Researcher: A binder here has to cover a largely nonpolar patch, built around a helix near the end of the target chain, while accommodating the polar groups in and around it. The target is the bacterial UPF0235 protein AUI53_06275, and the binder is a helical minibinder of 77 residues.

The target sequence is: MLEMQEKNGAVIVGVRVQPRASRNEIAGEWEGALRVRLQVPPVDDRANEALIEFLARILKISRSAVRILSGERSRTKRVELSGVMPQQVVALLVHEA

The starting binder is: SPERDALIMELIAEVGVIVDEVGAEMQGAGIPLLADDVHRRVAARVSGKMKRELSEKEIAIVIKYHISELRKRVAAQ

In silico complex, binder last:
């Protein structure tokens, strides 16, 4: 089950990034984290930028509302989503199903 | 599609109400809120109340979310 924390009008969620995918997509949940496949090489800066752009687009929020709090150089990241409710993150998993 | 998005958000809200109702009934009867038991009871009630067929997979994701939230609230008491 997704492990999410609400704080000051934001949701903090773990994200597990899978680079070198054929398309950007939500790929379910893994160990409490949201799995995200990205159409990028496994290069830290490109993956982070692609993740921010993808999440902002599918949640219909600004890029500045998506912040990587930790794990910038890791496949597993903690991400803050400002102005997002936990239900909106759960809806991403339902869309995938 | 905006129609599908609205449907999913409606599902999330409706299942949340059902989970809270089932949880309250179980607590009032002294039945432990075990995740599998709550899920089974909620799934049966959702199936009986909803005419629009949504996939079992979609329904299960939403039920699991609400059960997790319910159990956190109870554990915080």
């Amino acid at each position: 089950m997704l492990e999410m924390q609400e704080k000051n009008g934001a949701v903090i969620v773990g994200v597990r990034v899978q680079p070198r995918a054929s398309r950007n997509e939500i790929a379910g949940e893994w160990e409490g984290a949201l799995r995200v496949r990205l159409q990028v090489p496994p290069v830290d800066d490109r993956a982070n930028e692609a993740l921010i752009e993808f999440l902002a687009r599918i949640l219909k929020i600004s890029r500045s509302a998506v912040r990587i709090l930790s794990g910038e150089r890791s496949r597993t990241k903690r991400v803050e989503l400002s102005g997002v409710m936990p239900q909106q993150v759960v809806a991403l998993l339902v869309h995938e199903a | 599609s905006p129609e599908r998005d609205a449907l999913i958000m409606e599902l999330i809200a409706e299942v949340g109400v059902i989970v809270d109702e089932v949880g309250a009934e179980m607590q009032g009867a002294g039945i432990p809120l075990l995740a599998d038991d709550v899920h089974r009871r909620v799934a049966a009630r959702v199936s009986g109340k909803m005419k629009r067929e949504l996939s079992e997979k979609e329904i299960a994701i939403v039920i699991k979310y609400h059960i997790s939230e319910l159990r956190k609230r109870v554990a915080a008491q």

How do the two meet?

Modeller: All structures and outcomes here are computed, and none is confirmed by experiment. From binder helix 1, Ile8 rests against target Ala91, Val94 and His95, and Ile12 against target Gln87 and Ala91. Binder Asp5 forms a salt bridge with target Lys60 and a hydrogen bond to His95. From binder helix 4, Glu58 touches target Val94, Ile61 meets target Leu93 and Val94, and Tyr65 lies among target Met1, Met4, Pro86, Gln87 and Val90. Each variant is made from the incumbent, the best design so far, and compared with it.

Researcher: What does isoleucine 8 to serine do to complex formation?

Modeller: Complex formation is predicted to be disfavoured. Serine hydrogen-bonds to target His95 but gives up the packing against Ala91, Val94 and His95. Elsewhere, binder Ser68 picks up target Met1, while binder Asp5, Ile61 and Tyr65 each lose a contact. A small polar group seems a poor substitute for nonpolar bulk here, and the starting design stays.

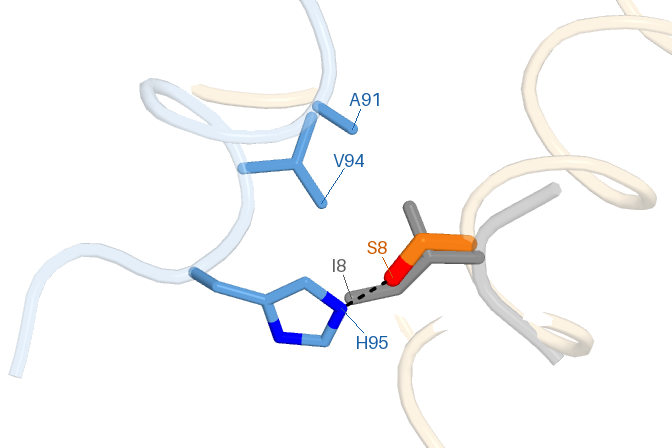
Isoleucine 8 to serine, with the old side chain in gray, the new one in orange, and target Ala91, Val94 and His95 in blue. In every panel, a dashed line is a polar contact in that particular model; the description keeps to bonds found in a majority of the models.

Researcher: How does methionine 9 to phenylalanine affect target engagement?

Modeller: Engagement is predicted to stay about the same, so methionine remains. In helix 1 it only grazes target Gln87 and Ala91, whereas the ring settles against Gln88 and Ala91. However, binder Asp5 loses its bond to target His95, and binder Tyr65 loses target Gln87, which may cancel the added packing.

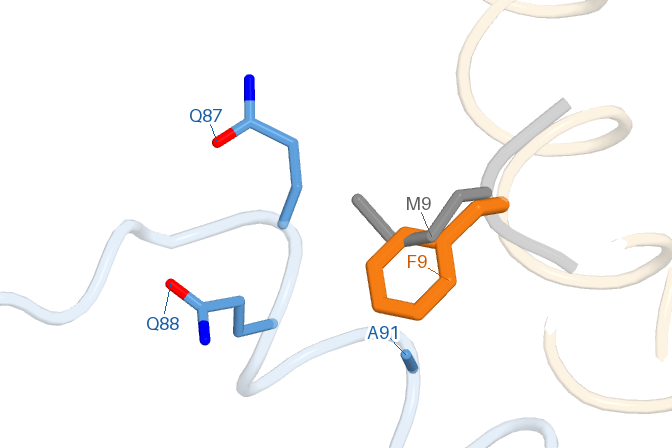
Methionine 9 to phenylalanine, with target Gln87, Gln88 and Ala91.

Researcher: Is isoleucine 61 to valine an improvement over the incumbent?

Modeller: No, it is predicted to be on par, and is not kept. Valine, one carbon smaller, holds on to target Leu93 but no longer reaches Val94. That contact appears dispensable in this design.

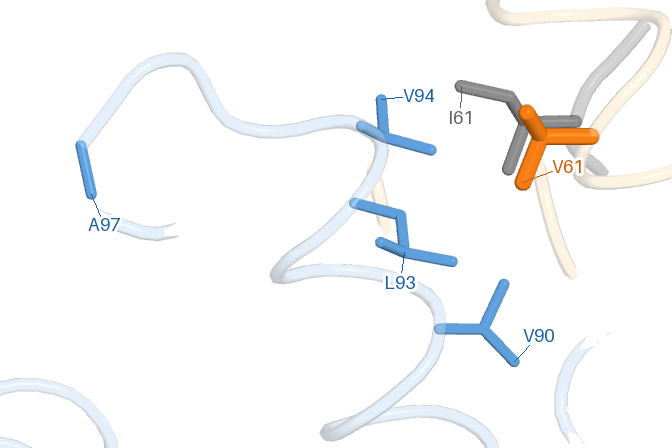
Isoleucine 61 to valine, with target Val90, Leu93, Val94 and Ala97.

Researcher: Suppose we change lysine 51 to histidine. Gain, loss or no real change in binding?

Modeller: No real change is predicted, and lysine stays. Neither side chain makes a lasting contact with the target from this position in helix 3.

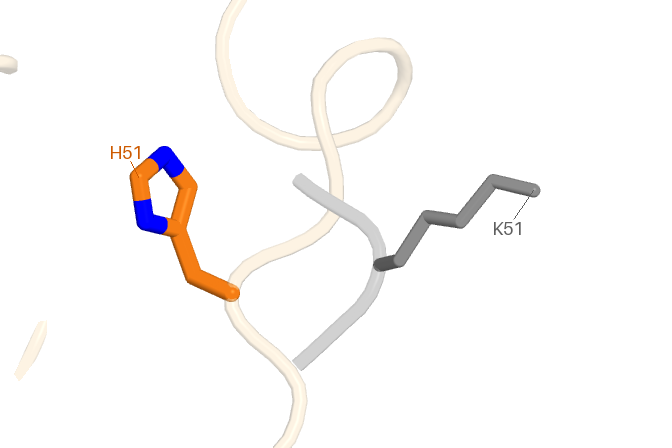
Lysine 51 to histidine, with the old binder laid onto the new pose and no target residue near enough to draw.

Researcher: Is the binder improved by tyrosine 65 to phenylalanine?

Modeller: It appears so in the prediction, and this variant becomes the incumbent. Without its hydroxyl, the ring still lies against target Met4, Pro86, Gln87 and Val90. Its contact with target Met1 drops away, as does that of binder Ile61 with target Val94. No added contact explains the gain, but these mostly nonpolar surroundings may prefer a ring with no polar tip to strip of water.

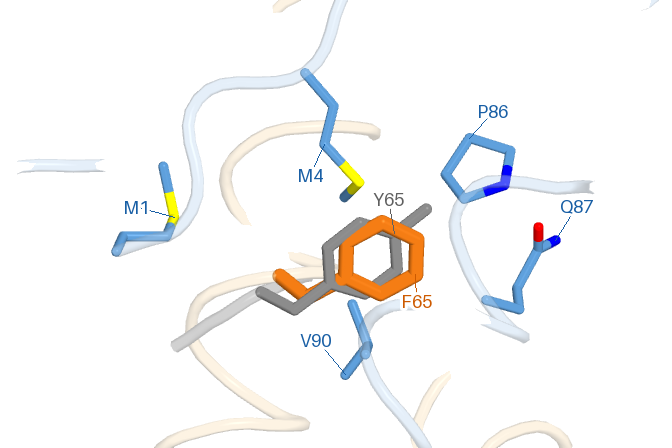
Tyrosine 65 to phenylalanine, with target Met1, Met4, Pro86, Gln87 and Val90.

Researcher: What is the predicted effect on binding of methionine 9 to phenylalanine in this incumbent?

Modeller: Decline. Methionine now sits against target Gln87 and Gln88, and the ring trades Gln87 for Ala91. Binder Ile61 regains target Val94, but binder Asp5 loses its salt bridge with target Lys60. The same replacement is neutral in the starting design, so perhaps a better seated methionine has more to lose. Met9 is retained.

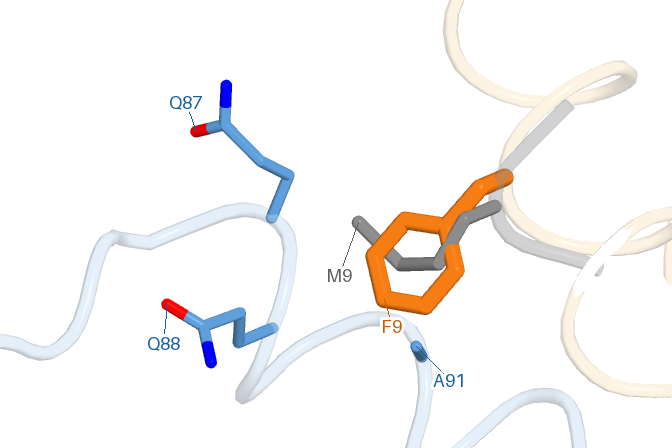
Methionine 9 to phenylalanine, beside target Gln87, Gln88 and Ala91.

Researcher: How does complex formation respond to glycine 48 to lysine?

Modeller: It is predicted to be disfavoured, so glycine stays. Neither residue has a persistent target contact from helix 3, and the contacts do not explain the result.

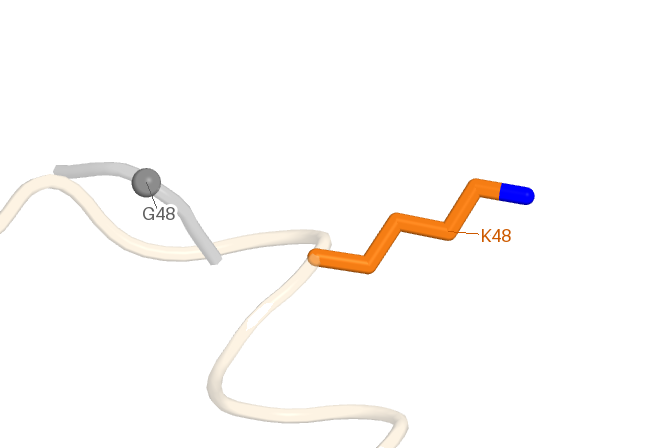
Glycine 48 to lysine, with the old binder laid onto the new pose and no target residue within drawing range.

Researcher: What follows for engagement from valine 62 to glutamate?

Modeller: Much weaker engagement is predicted, and the incumbent stands. This valine in helix 4 only brushes target Val94. The glutamate variant cannot be placed reliably on the target, so its contacts are unknown. A charge beside that nonpolar surface is plausibly costly.

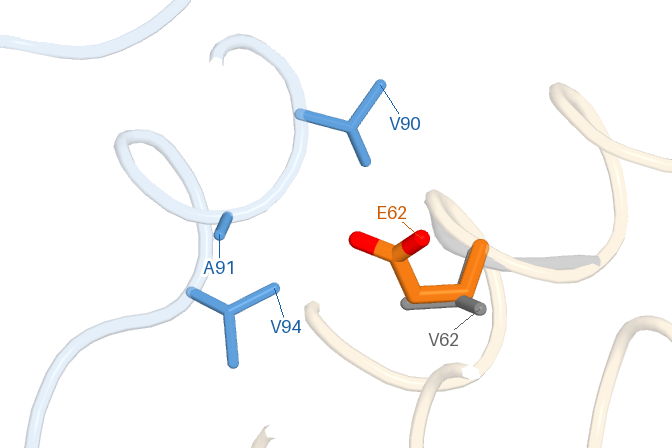
Valine 62 to glutamate, laid onto the earlier design's pose, with target Val90, Ala91 and Val94.

Researcher: Does glutamate 58 to glutamine improve on the incumbent?

Modeller: Yes, it is a predicted improvement, carried forward alongside Phe65. Glutamate simply leans on target Val94, while glutamine lies against both Val94 and Ala97 and hydrogen-bonds to the backbone of each. Its amide can donate hydrogen bonds, which a carboxylate cannot, and that probably suits this end of the target helix. Binder Lys72 also gains a bond to the backbone of target Met4, which may contribute.

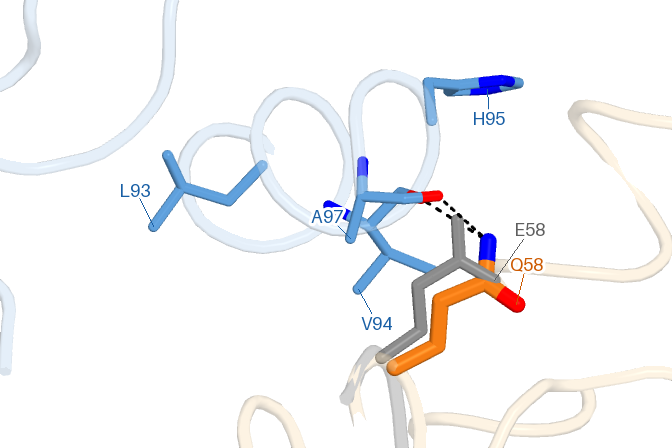
Glutamate 58 to glutamine, with target Leu93, Val94, His95 and Ala97.

Researcher: Take aspartate 5 to asparagine. Does binding gain, lose or hold steady?

Modeller: It is expected to hold steady, and aspartate remains. The neutral amide gives up the salt bridge with target Lys60 and the bond to His95, and only skims Ala91 and His95. Those polar links apparently add little, perhaps because water competes for them.

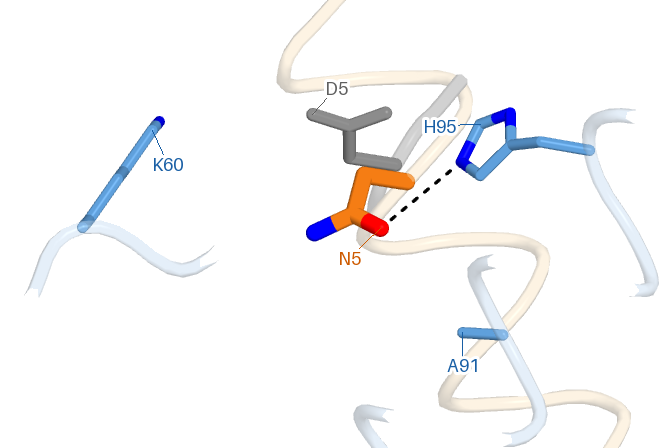
Aspartate 5 to asparagine, with target Lys60, Ala91 and His95.

Researcher: Does glycine 23 to alanine make a better binder?

Modeller: It appears not; predicted binding is much the same, so glycine is kept. Neither residue engages the target from this part of helix 1. Binder Asp5 loses its bond to target His95, again at no evident cost.

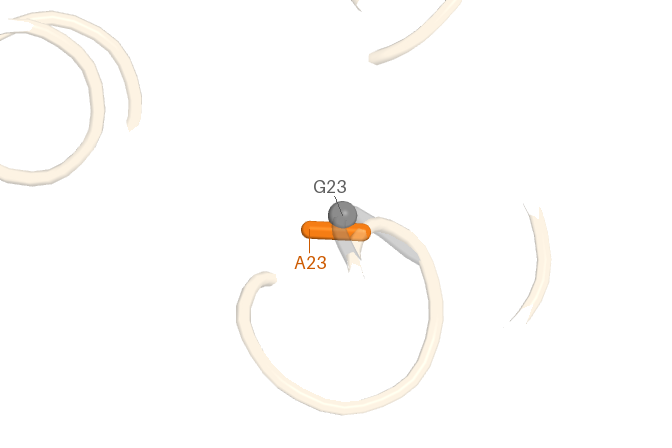
Glycine 23 to alanine, with no target residue close enough to show.

Researcher: What change in binding is predicted for arginine 4 to asparagine?

Modeller: None. Both side chains, early in helix 1, make only glancing contact with target His95, so length and charge seem to matter little. The incumbent is unchanged.

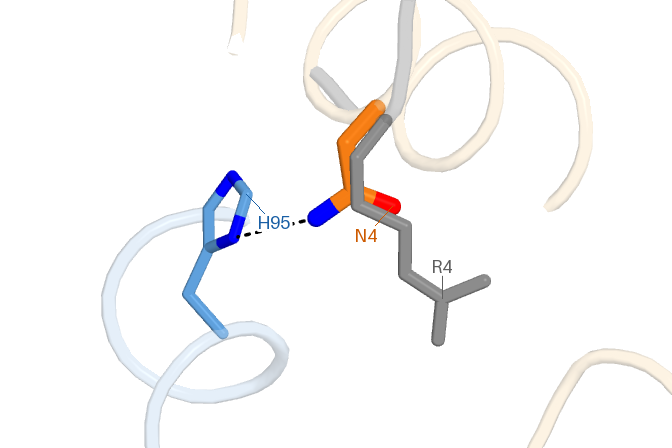
Arginine 4 to asparagine, with target His95.

Researcher: What is the outlook for complex formation with valine 62 to arginine?

Modeller: It is predicted to be strongly disfavoured, so valine stays. Its light touch on target Val94 gives way to a complex with no dependable arrangement. Since both charges fare badly, the likely trouble is a longer, charged side chain of either sign, whether it disturbs the interface or the binder's own packing.

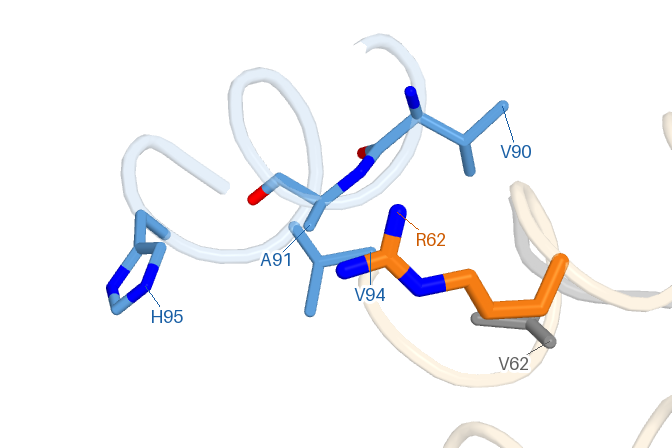
Valine 62 to arginine, laid onto the earlier design's pose, with target Val90, Ala91, Val94 and His95.

Researcher: What would glutamine 58 to phenylalanine mean for engagement?

Modeller: Far weaker engagement is expected, and glutamine is retained. The ring still touches target Val94, but loses Ala97 and cannot make the backbone hydrogen bonds. Binder Asp5 loses its bond to target His95, binder Ile8 its packing there, and binder Lys72 its bond to target Met4. Nonpolar bulk seems unable to stand in for the amide.

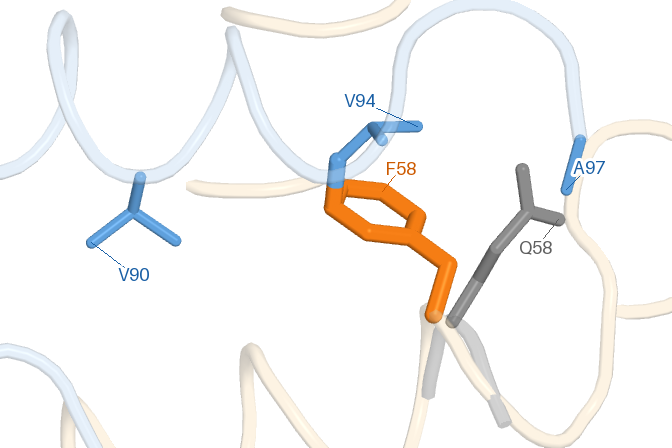
Glutamine 58 to phenylalanine, with target Val90, Val94 and Ala97.

Researcher: Is isoleucine 61 to valine an improvement over the present incumbent?

Modeller: No, it is a predicted step backward, though neutral in the starting design. Both residues touch target Leu93, so the contacts leave the difference unexplained. Tolerance for the smaller side chain seems to depend on the rest of the binder, and isoleucine stays.

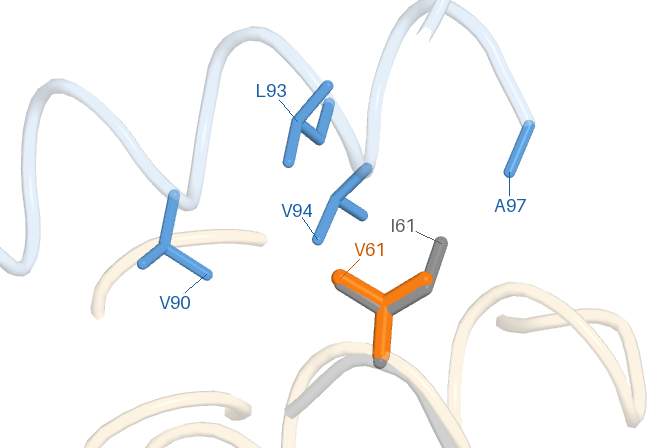
Isoleucine 61 to valine, beside target Val90, Leu93, Val94 and Ala97.

Researcher: Say we change phenylalanine 65 to leucine. Gain, loss or no real change?

Modeller: A large predicted loss, so phenylalanine remains. In the incumbent, the ring spans target Met4, Pro86, Gln87 and Val90 and again reaches Met1. With leucine, no trustworthy binding geometry emerges. Leucine is nonpolar too, so the patch probably needs the breadth of the ring that tyrosine and phenylalanine share.

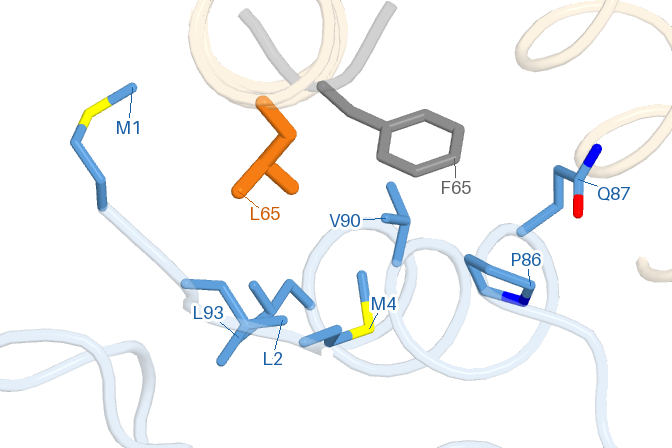
Phenylalanine 65 to leucine, laid onto the earlier design's pose, with target residues including Met1, Met4, Pro86, Gln87 and Val90.

Researcher: Which design comes out best overall?

Modeller: The one combining tyrosine 65 to phenylalanine with glutamate 58 to glutamine. It is predicted to be far better than the start, with a confidently modelled interface.

Its sequence is: SPERDALIMELIAEVGVIVDEVGAEMQGAGIPLLADDVHRRVAARVSGKMKRELSEKQIAIVIKFHISELRKRVAAQ

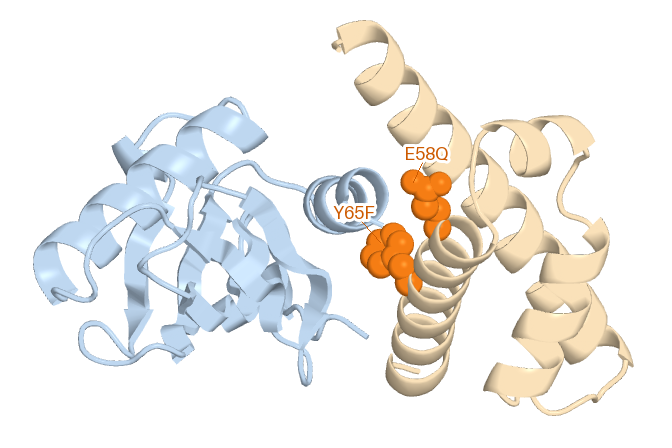
The whole final complex, with the target in pale blue, the binder in pale orange, and side chains that differ from the start as orange spheres.

Researcher: What does this target want from a binder?

Modeller: On binder helix 4, the predictions favour an aromatic ring without a hydroxyl at 65, an amide at 58 that bonds to the backbone of target Val94 and Ala97, isoleucine at 61 against target Leu93, and a compact, uncharged valine at 62. On helix 1, they favour nonpolar bulk at 8 and, once Phe65 is present, methionine over phenylalanine at 9. Binder Ile12 also packs against the target, though no variant tests it, while the polar links of binder Asp5 appear optional.

The predictions argue against serine at 8 and lysine at 48, and most strongly against a long charged side chain at 62, phenylalanine at 58 or leucine in place of the ring at 65.